# Side-chain substitutions in a minibinder against a PTS EIIB domain

The site on this PTS EIIB type-3 domain-containing protein posed a mixed chemical problem. Hydrophobic side chains lay among serines, a glutamine and basic residues, so a binder had to cover nonpolar surface without depriving polar groups of hydrogen-bond partners. None of the binders was made or tested, and all structures and binding effects were computed.

Target sequence: MKTVMLACSVGISTNVLVRKLQKEIIAQDIEWEVFAVPISEVKEELKQRPVDVLLIGPQSQHYKEELNNLYGEELVISTISAKDYGRMNAENVLKQLLNLL

Starting 91-residue minibinder: SEVKEFLLKVDFFQSALLYEFGETDAEVRERVKEFVGLQQKIYKTYKKSQREGSEALAEEVRRLMDDVYDSLKELAEKYGMGDDFDRIMNN

In silico complex, binder last:
């Protein structure tokens, strides 16, 4: 069981991507937990549950350096490309996740 | 809700801007950072207005949304993306 957290501005558009990604995960018979939080709540969420990968939306990529400094030894942190996020391309995001895990 | 739909559309248009100009244009990157901060303020104020039933906070949300809309429209037109802005924000 892997746990994937997605984060962007306030989490609303990220929840759309989460739902599409969950459909792809089920279709490929993968047992992952995927959820979204606002970027401002990432630190608090990490205190409450284990997370294997954090994907940051392109609008919030400027937070990556700080989060990597704080958590990068234990948490894989990457950004979703503007192209994949804008197109809600869950298939490519799943490929990205499979390469990171 | 109208507020959540607005915030969703802002995120989508920002992704389009970043796809076209995000690697090469520091102004686009800095403006997107500013808009993310404003989106966070809008959503926080919106949630508070609903918890408290405050018309003053609801009016502040509307004012912030209008400011973001106008500012993002000006940026879109500067970068030749006015049609994309209309399509995303007014659809």
């Amino acid at each position: 069981m892997k746990t994937v957290m997605l984060a962007c501005s306030v989490g609303i558009s990220t929840n759309v991507l989460v739902r599409k990604l969950q459909k792809e995960i089920i279709a490929q018979d993968i047992e992952w937990e995927v959820f979204a939080v606002p970027i401002s709540e990432v630190k608090e969420e990490l205190k409450q549950r284990p997370v294997d990968v954090l994907l940051i939306g392109p609008q919030s990529q400027h937070y990556k350096e700080e989060l990597n400094n704080l958590y990068g030894e234990e948490l894989v942190i990457s950004t979703i490309s503007a192209k994949d996020y804008g197109r809600m391309n869950a298939e490519n995001v799943l490929k990205q996740l499979l390469n990171l895990l | 809700s109208e507020v959540k739909e607005f915030l969703l559309k802002v995120d989508f248009f920002q992704s389009a801007l970043l796809y076209e100009f995000g690697e090469t244009d520091a102004e686009v990157r800095e403006r997107v950072k500013e808009f993310v901060g404003l989106q966070q303020k809008i959503y926080k104020t919106y949630k508070k207005s609903q918890r408290e039933g405050s018309e003053a906070l609801a009016e502040e949300v509307r004012r912030l949304m209008d400011d973001v809309y106008d500012s993002l429209k000006e940026l879109a037109e500067k970068y030749g993306m006015g049609d994309d802005f209309d399509r995303i924000m007014n659809n």

The binder met the target through helices 1 and 2. Each variant was made from the best design so far, called the parent. Residues belong to the binder unless assigned to the target.

## 1. K4W and F12D

The predicted outcome of K4W with F12D was a less stable complex. In the parent, these helix 1 residues lay against target I12 and M88, respectively. The variant could not be placed reliably. A charge beside methionine may have been costly, but neither substitution was examined alone.

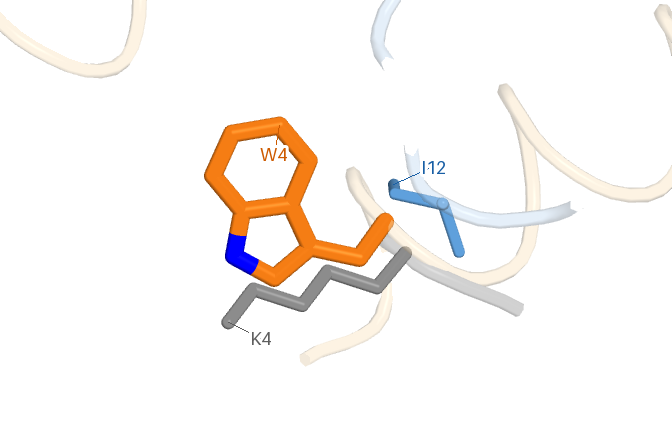
K4W beside target I12, with the old side chain gray, the new one orange and the target blue. Here and below, any dashes link polar atoms that lie close in one sampled model; only those that persist from model to model count as bonds in the text.

## 2. K47R

In this model, K47R appeared to leave binding no better or worse, and the parent was retained. Both side chains, on helix 2, only grazed target E41, so exchanging one positive group for another probably mattered little.

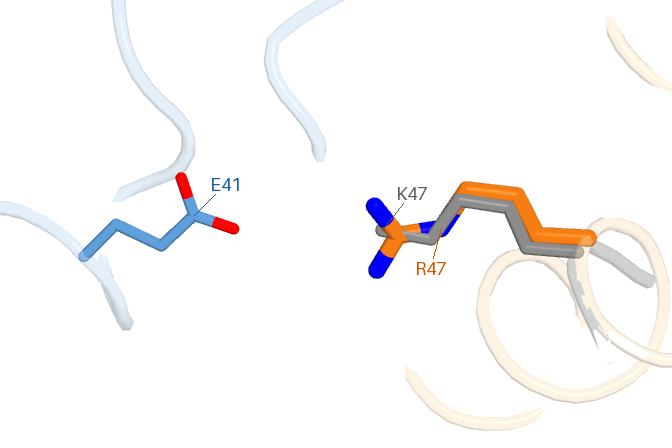
K47R near target E41.

## 3. Y19E

Binding after Y19E was predicted to be much stronger. On helix 1, glutamate preserved the tyrosine's contact with target K83 and added a salt bridge to target R87. A negative charge evidently suited this basic patch, and the variant became the parent.

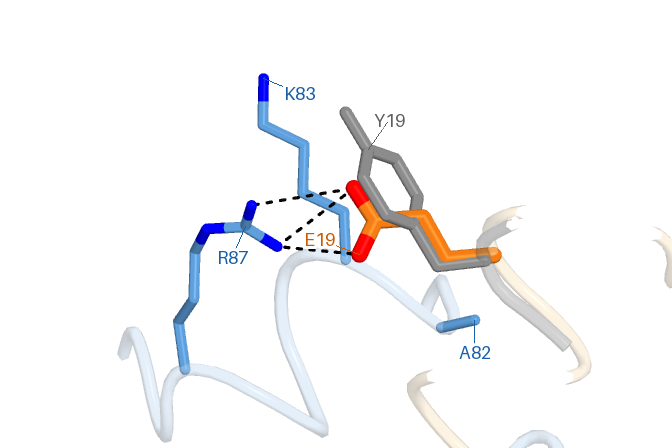
Y19E with target A82, K83 and R87.

## 4. Q14T

Q14T stabilized the modelled complex and was carried forward. Glutamine on helix 1 had rested against target Q59, whereas threonine hydrogen-bonded to it. This bond, from a shorter and less flexible side chain, apparently outweighed the loss of another between D11 and target S9.

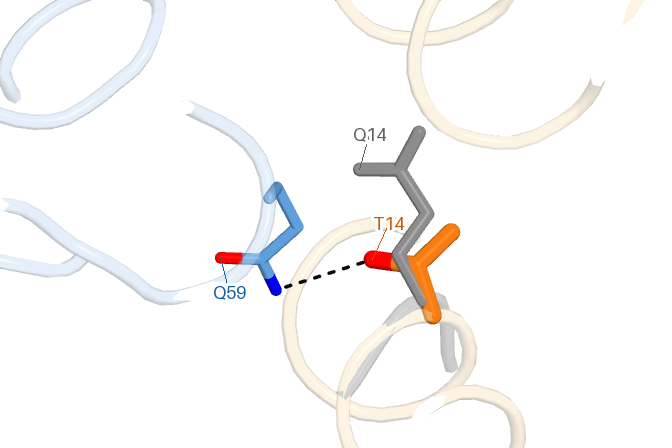
Q14T beside target Q59.

## 5. Y43L

In this model, Y43L appeared to make binding worse, and it was discarded. Tyrosine on helix 2 covered target V10 and I12, but leucine reached only V10. It was probably too short to span both hydrophobic residues.

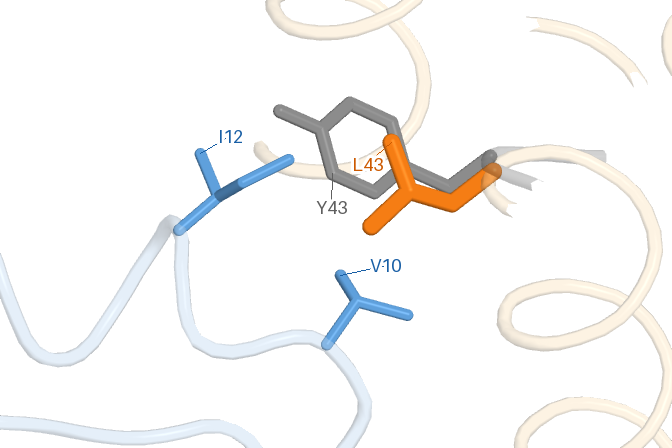
Y43L with target V10 and I12.

## 6. K33N, Q39N and Q40W

Predicted binding after K33N, Q39N and Q40W was much weaker, so the parent stood. Along helix 2, K33 had leaned on target H62, while both glutamines had skimmed target S9 and V10. No dependable arrangement emerged for the variant, leaving the cause unresolved.

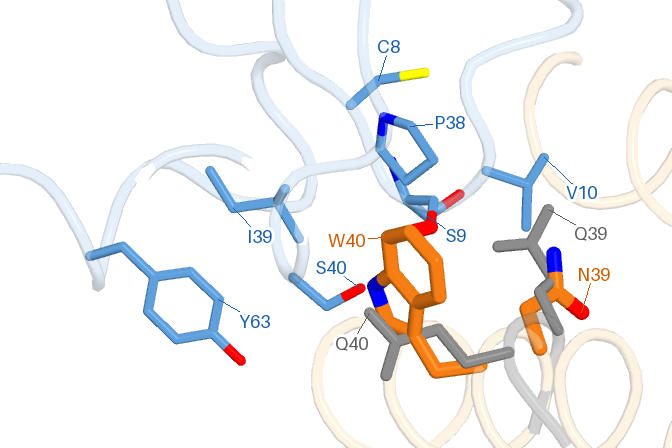
Q40W and Q39N with surrounding target residues, including S9, V10, I39 and Y63.

## 7. L18K and Y43W

The computed outcome of L18K with Y43W was strong destabilization, and neither was kept. L18 had contacted target P58 and Q59, and Y43 target V10 and I12. The variant's placement was uncertain, but burying a lysine charge or accommodating a larger ring could each have contributed.

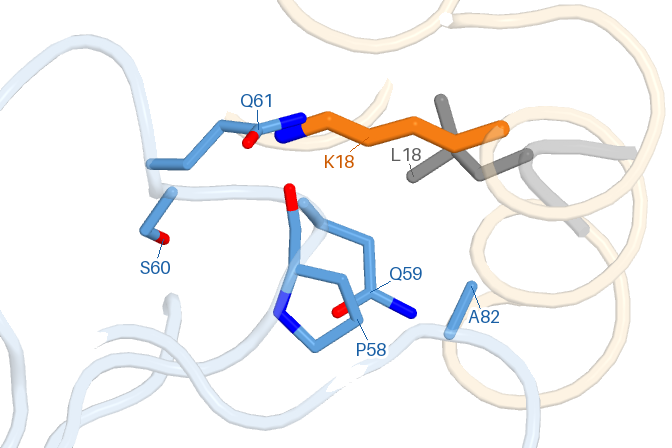
L18K, laid onto the parent's pose, near target P58, Q59 and A82.

## 8. S15W

In this model, S15W appeared to leave the binder far worse at binding, and it was dropped. Serine on helix 1 had hydrogen-bonded to target Q59. Tryptophan gave no reliable binding geometry, suggesting that its bulk did not fit.

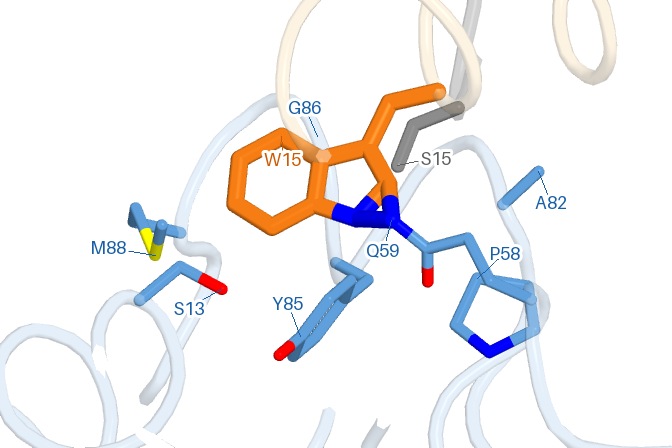
S15W among target residues including Q59, Y85 and G86.

## 9. S15A, Q39E and Q40M

Binding after S15A, Q39E and Q40M was predicted to be stronger, and all three entered the parent. Alanine gave up the hydrogen bond to target Q59. Where the glutamines had made only glancing contact, E39 hydrogen-bonded to target S9 and M40 packed against it. Closer engagement of that loop may have helped, although no substitution could be credited alone.

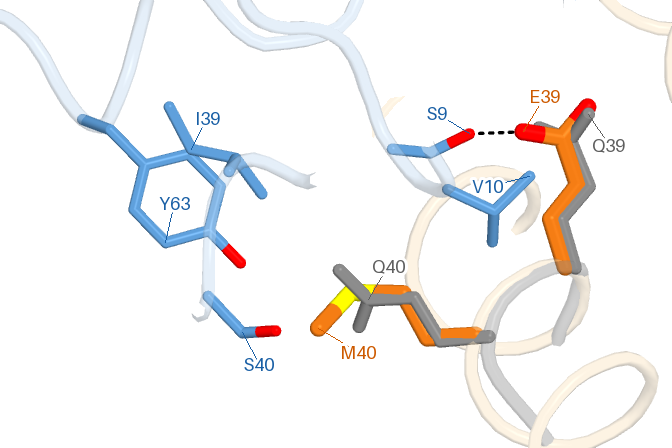
Q40M and Q39E near target S9, V10 and I39.

## 10. F12L and V36Y

Together, F12L and V36Y stabilized the predicted complex and were adopted. Leucine preserved the phenylalanine's contacts with target G86 and M88. On helix 2, valine had reached target S9 and Q59; tyrosine also reached target C8, I39, H62 and Y63 and hydrogen-bonded to target S60.

Elsewhere, A15 settled against target Y85, and L8 lost contact with target I12. A ring that filled space while offering a hydroxyl was the likeliest source of the gain, though its effect was not isolated.

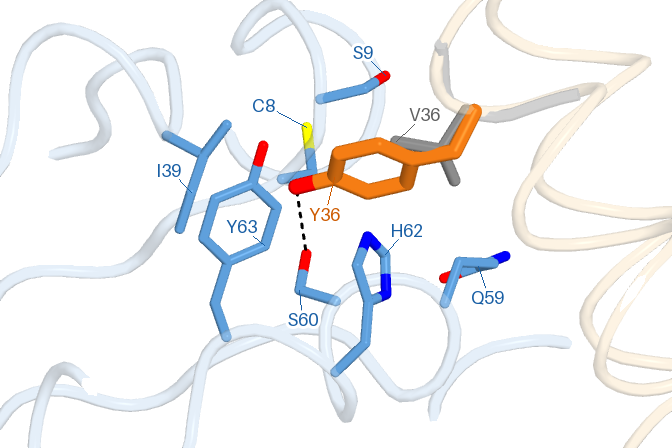
V36Y with target C8, S9, I39, Q59, S60, H62 and Y63.

## 11. A15W and Y36N

In this model, A15W with Y36N appeared to impair binding severely, and the parent was kept. The variant had no trustworthy placement. Tryptophan may have crowded target Y85, where alanine had fitted, while asparagine probably could not replace the tyrosine's broad packing.

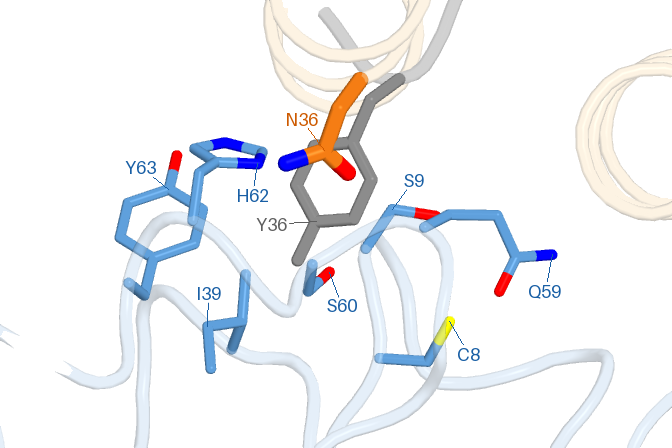
Y36N among target residues including S9, S60 and Y63.

## 12. M40Q

Predicted binding after M40Q was about the same, so methionine stayed. Glutamine maintained contact with target S9 and exchanged target I39 for V10. This tolerance suggested that methionine was not essential to the gain in variant 9.

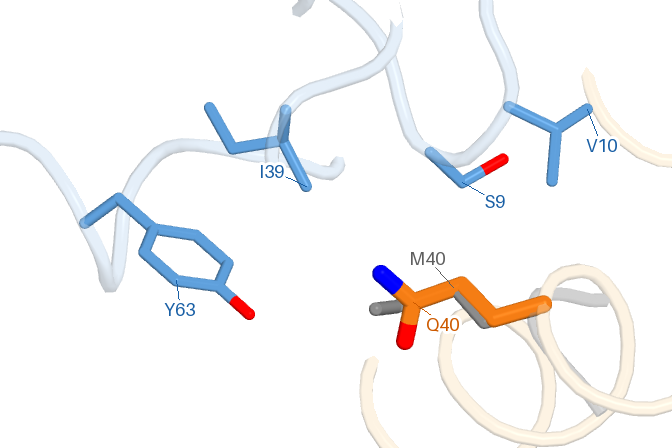
M40Q with target S9, V10, I39 and Y63.

## 13. D11N, L12V and E19Q

The predicted outcome of D11N, L12V and E19Q was a far less stable complex, and none was retained. N11 preserved the hydrogen bonds to target S13 and Q59, but the shorter V12 scarcely reached target G86 and M88. Neutral Q19 lost the salt bridge to target R87, and A15 lost its packing against target Y85. Lost charge and looser packing probably both contributed.

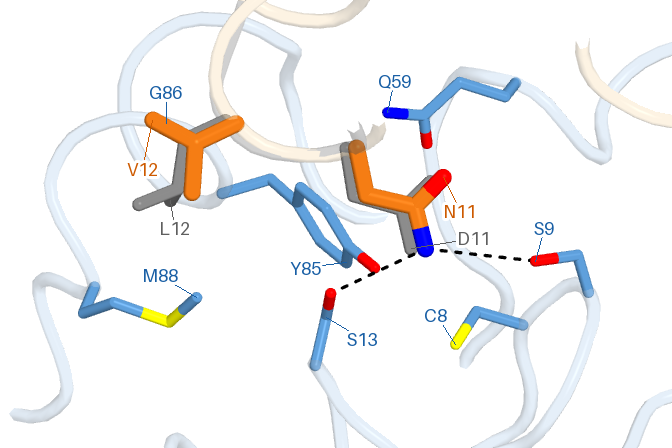
D11N and L12V near target S13, Q59, G86 and M88.

## 14. E19Y, Y36V and M40Q

In this model, E19Y, Y36V and M40Q appeared to make binding far worse and were rejected. These reversions removed the salt bridge to target R87, the hydrogen bond to target S60 and much of the packing at position 36. Because M40Q alone had been neutral, the other two were the likely causes.

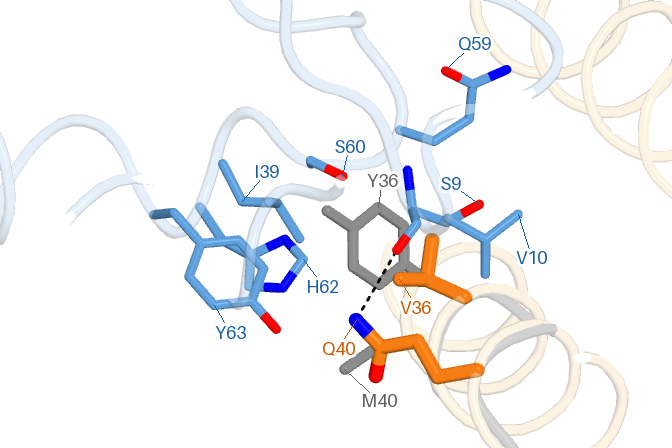
Y36V and M40Q near target S9, V10, Q59 and S60.

## 15. E19P

Binding after E19P was computed to be much weaker, and glutamate remained. No reliable complex emerged. Proline could not form the salt bridge to target R87 and, lacking a backbone amide hydrogen, may also have distorted helix 1.

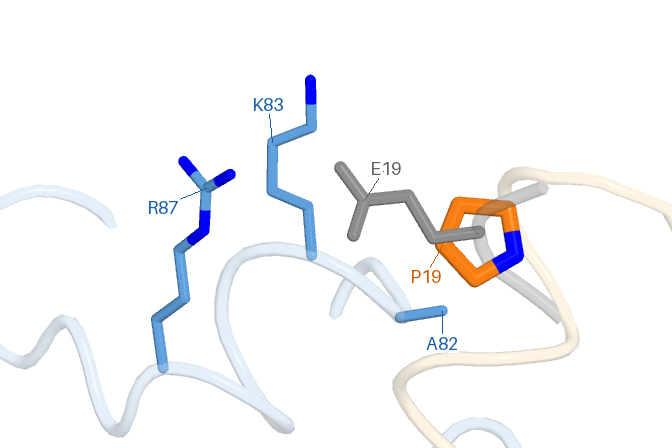
E19P with target A82, K83 and R87.

## 16. Y36I and I42V

Y36I with I42V destabilized the modelled complex, leaving the parent in place. Like the original valine, I36 packed only against target S9 and Q59. Position 42 on helix 2 had no persistent target contact in either form, which pointed to the missing tyrosine as the likelier cause.

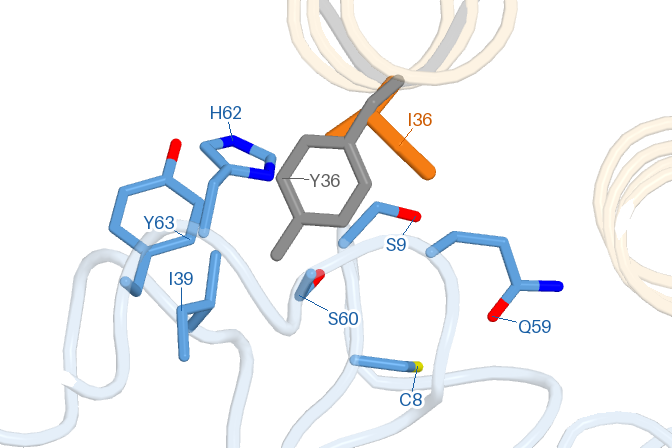
Y36I among target residues including S9, Q59 and S60.

## 17. A15L, Y36L and M40L

In this model, A15L, Y36L and M40L appeared to weaken binding greatly and were set aside. L36 lost the hydrogen bond to target S60 and much of the ring's packing, while L40 traded target S9 for V10. L15 touched more of the target than alanine had, reaching target P58, Q59 and G86 as well as Y85.

Other helix 1 contacts shifted. L7 gained target V10, and D11 bonded to target S9 instead of Q59, while L8 and L12 lost target V16 and G86, respectively. Added bulk at position 15 may therefore have displaced the helix.

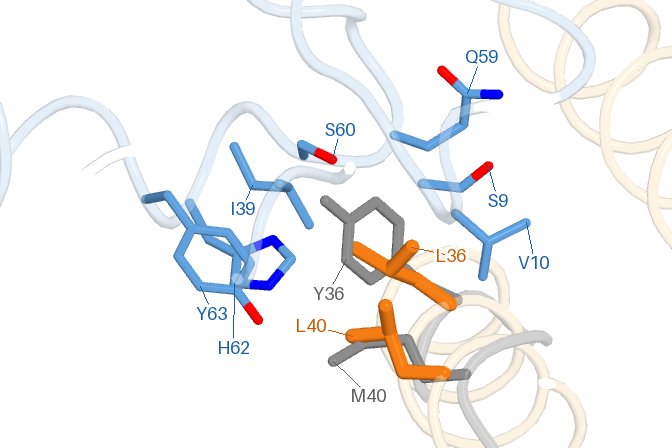
Y36L and M40L near target S9, V10, I39 and S60.

## 18. Y36N and Y43M

Predicted binding after Y36N and Y43M was much weaker, and neither was adopted. M43 still covered target V10 and I12. N36 hydrogen-bonded to target S9 and S60 but lost most of the tyrosine's packing, suggesting that polar bonds could not compensate for the ring.

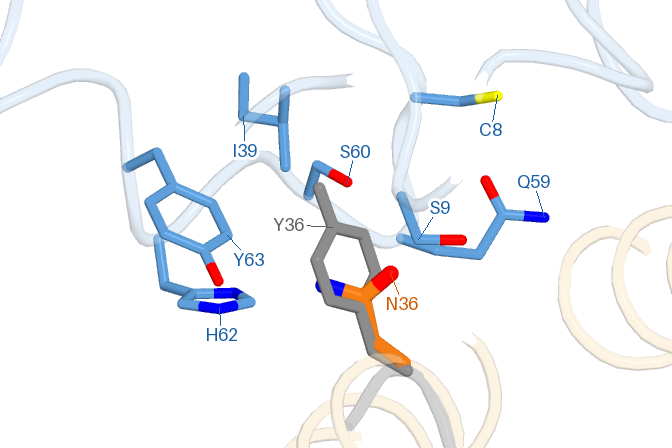
Y36N near target S9, S60, H62 and Y63.

## 19. T14L and E19Y

The computed outcome of T14L with E19Y was severe destabilization, so the parent was unchanged. The variant's position on the target was uncertain. Leucine lacked the hydroxyl for bonding to target Q59, and tyrosine lacked the charge for pairing with target R87, so either loss could have mattered.

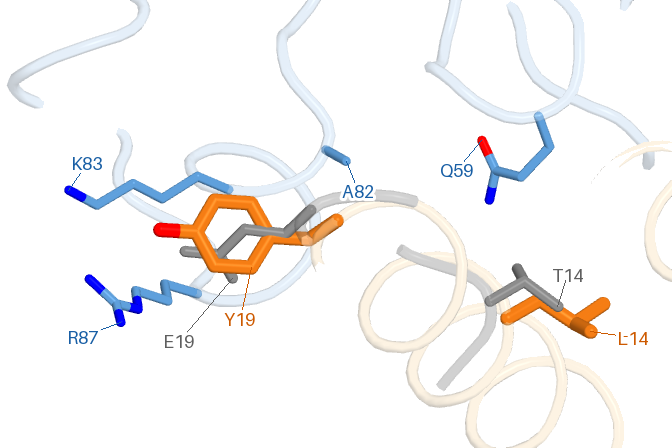
E19Y and T14L with target Q59, A82, K83 and R87.

## What the predictions favored

The best design was variant 10, which carried F12L, Q14T, S15A, Y19E, V36Y, Q39E and Q40M. Its interface was modelled with confidence, and its predicted binding was far stronger than that of the starting design.

Final sequence: SEVKEFLLKVDLFTAALLEEFGETDAEVRERVKEFYGLEMKIYKTYKKSQREGSEALAEEVRRLMDDVYDSLKELAEKYGMGDDFDRIMNN

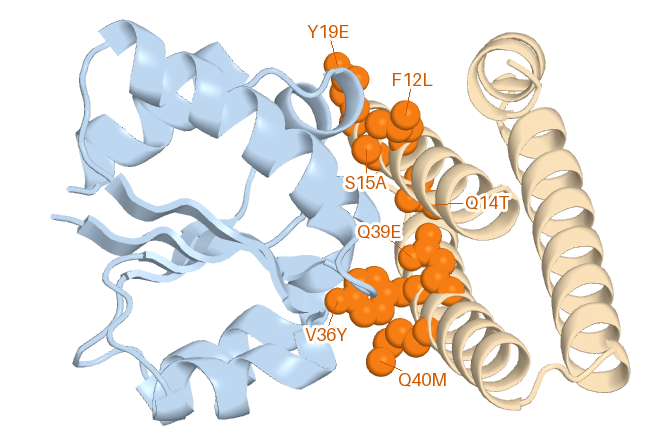
The final complex, with the target pale blue, the binder pale orange and the substituted side chains as orange spheres.

On helix 1, the predictions favored glutamate at position 19 to pair with target R87, and threonine at 14 to hydrogen-bond with target Q59. Both preferences were supported by single substitutions. Position 15 appeared to need a small side chain. The best design also held D11 against target S13, L12 against target M88 and L18 against target P58, although none was varied alone.

On helix 2, they favored tyrosine at 36, packing broadly and bonding to target S60, a preference inferred from combined substitutions. Position 43 appeared to need a side chain long enough to cover target V10 and I12. E39 supplied a hydrogen bond to target S9, while position 40 accepted methionine or glutamine.

The predictions argued against bulk at 15, loss of the negative charge at 19, smaller aliphatic or amide side chains at 36, and leucine at 43.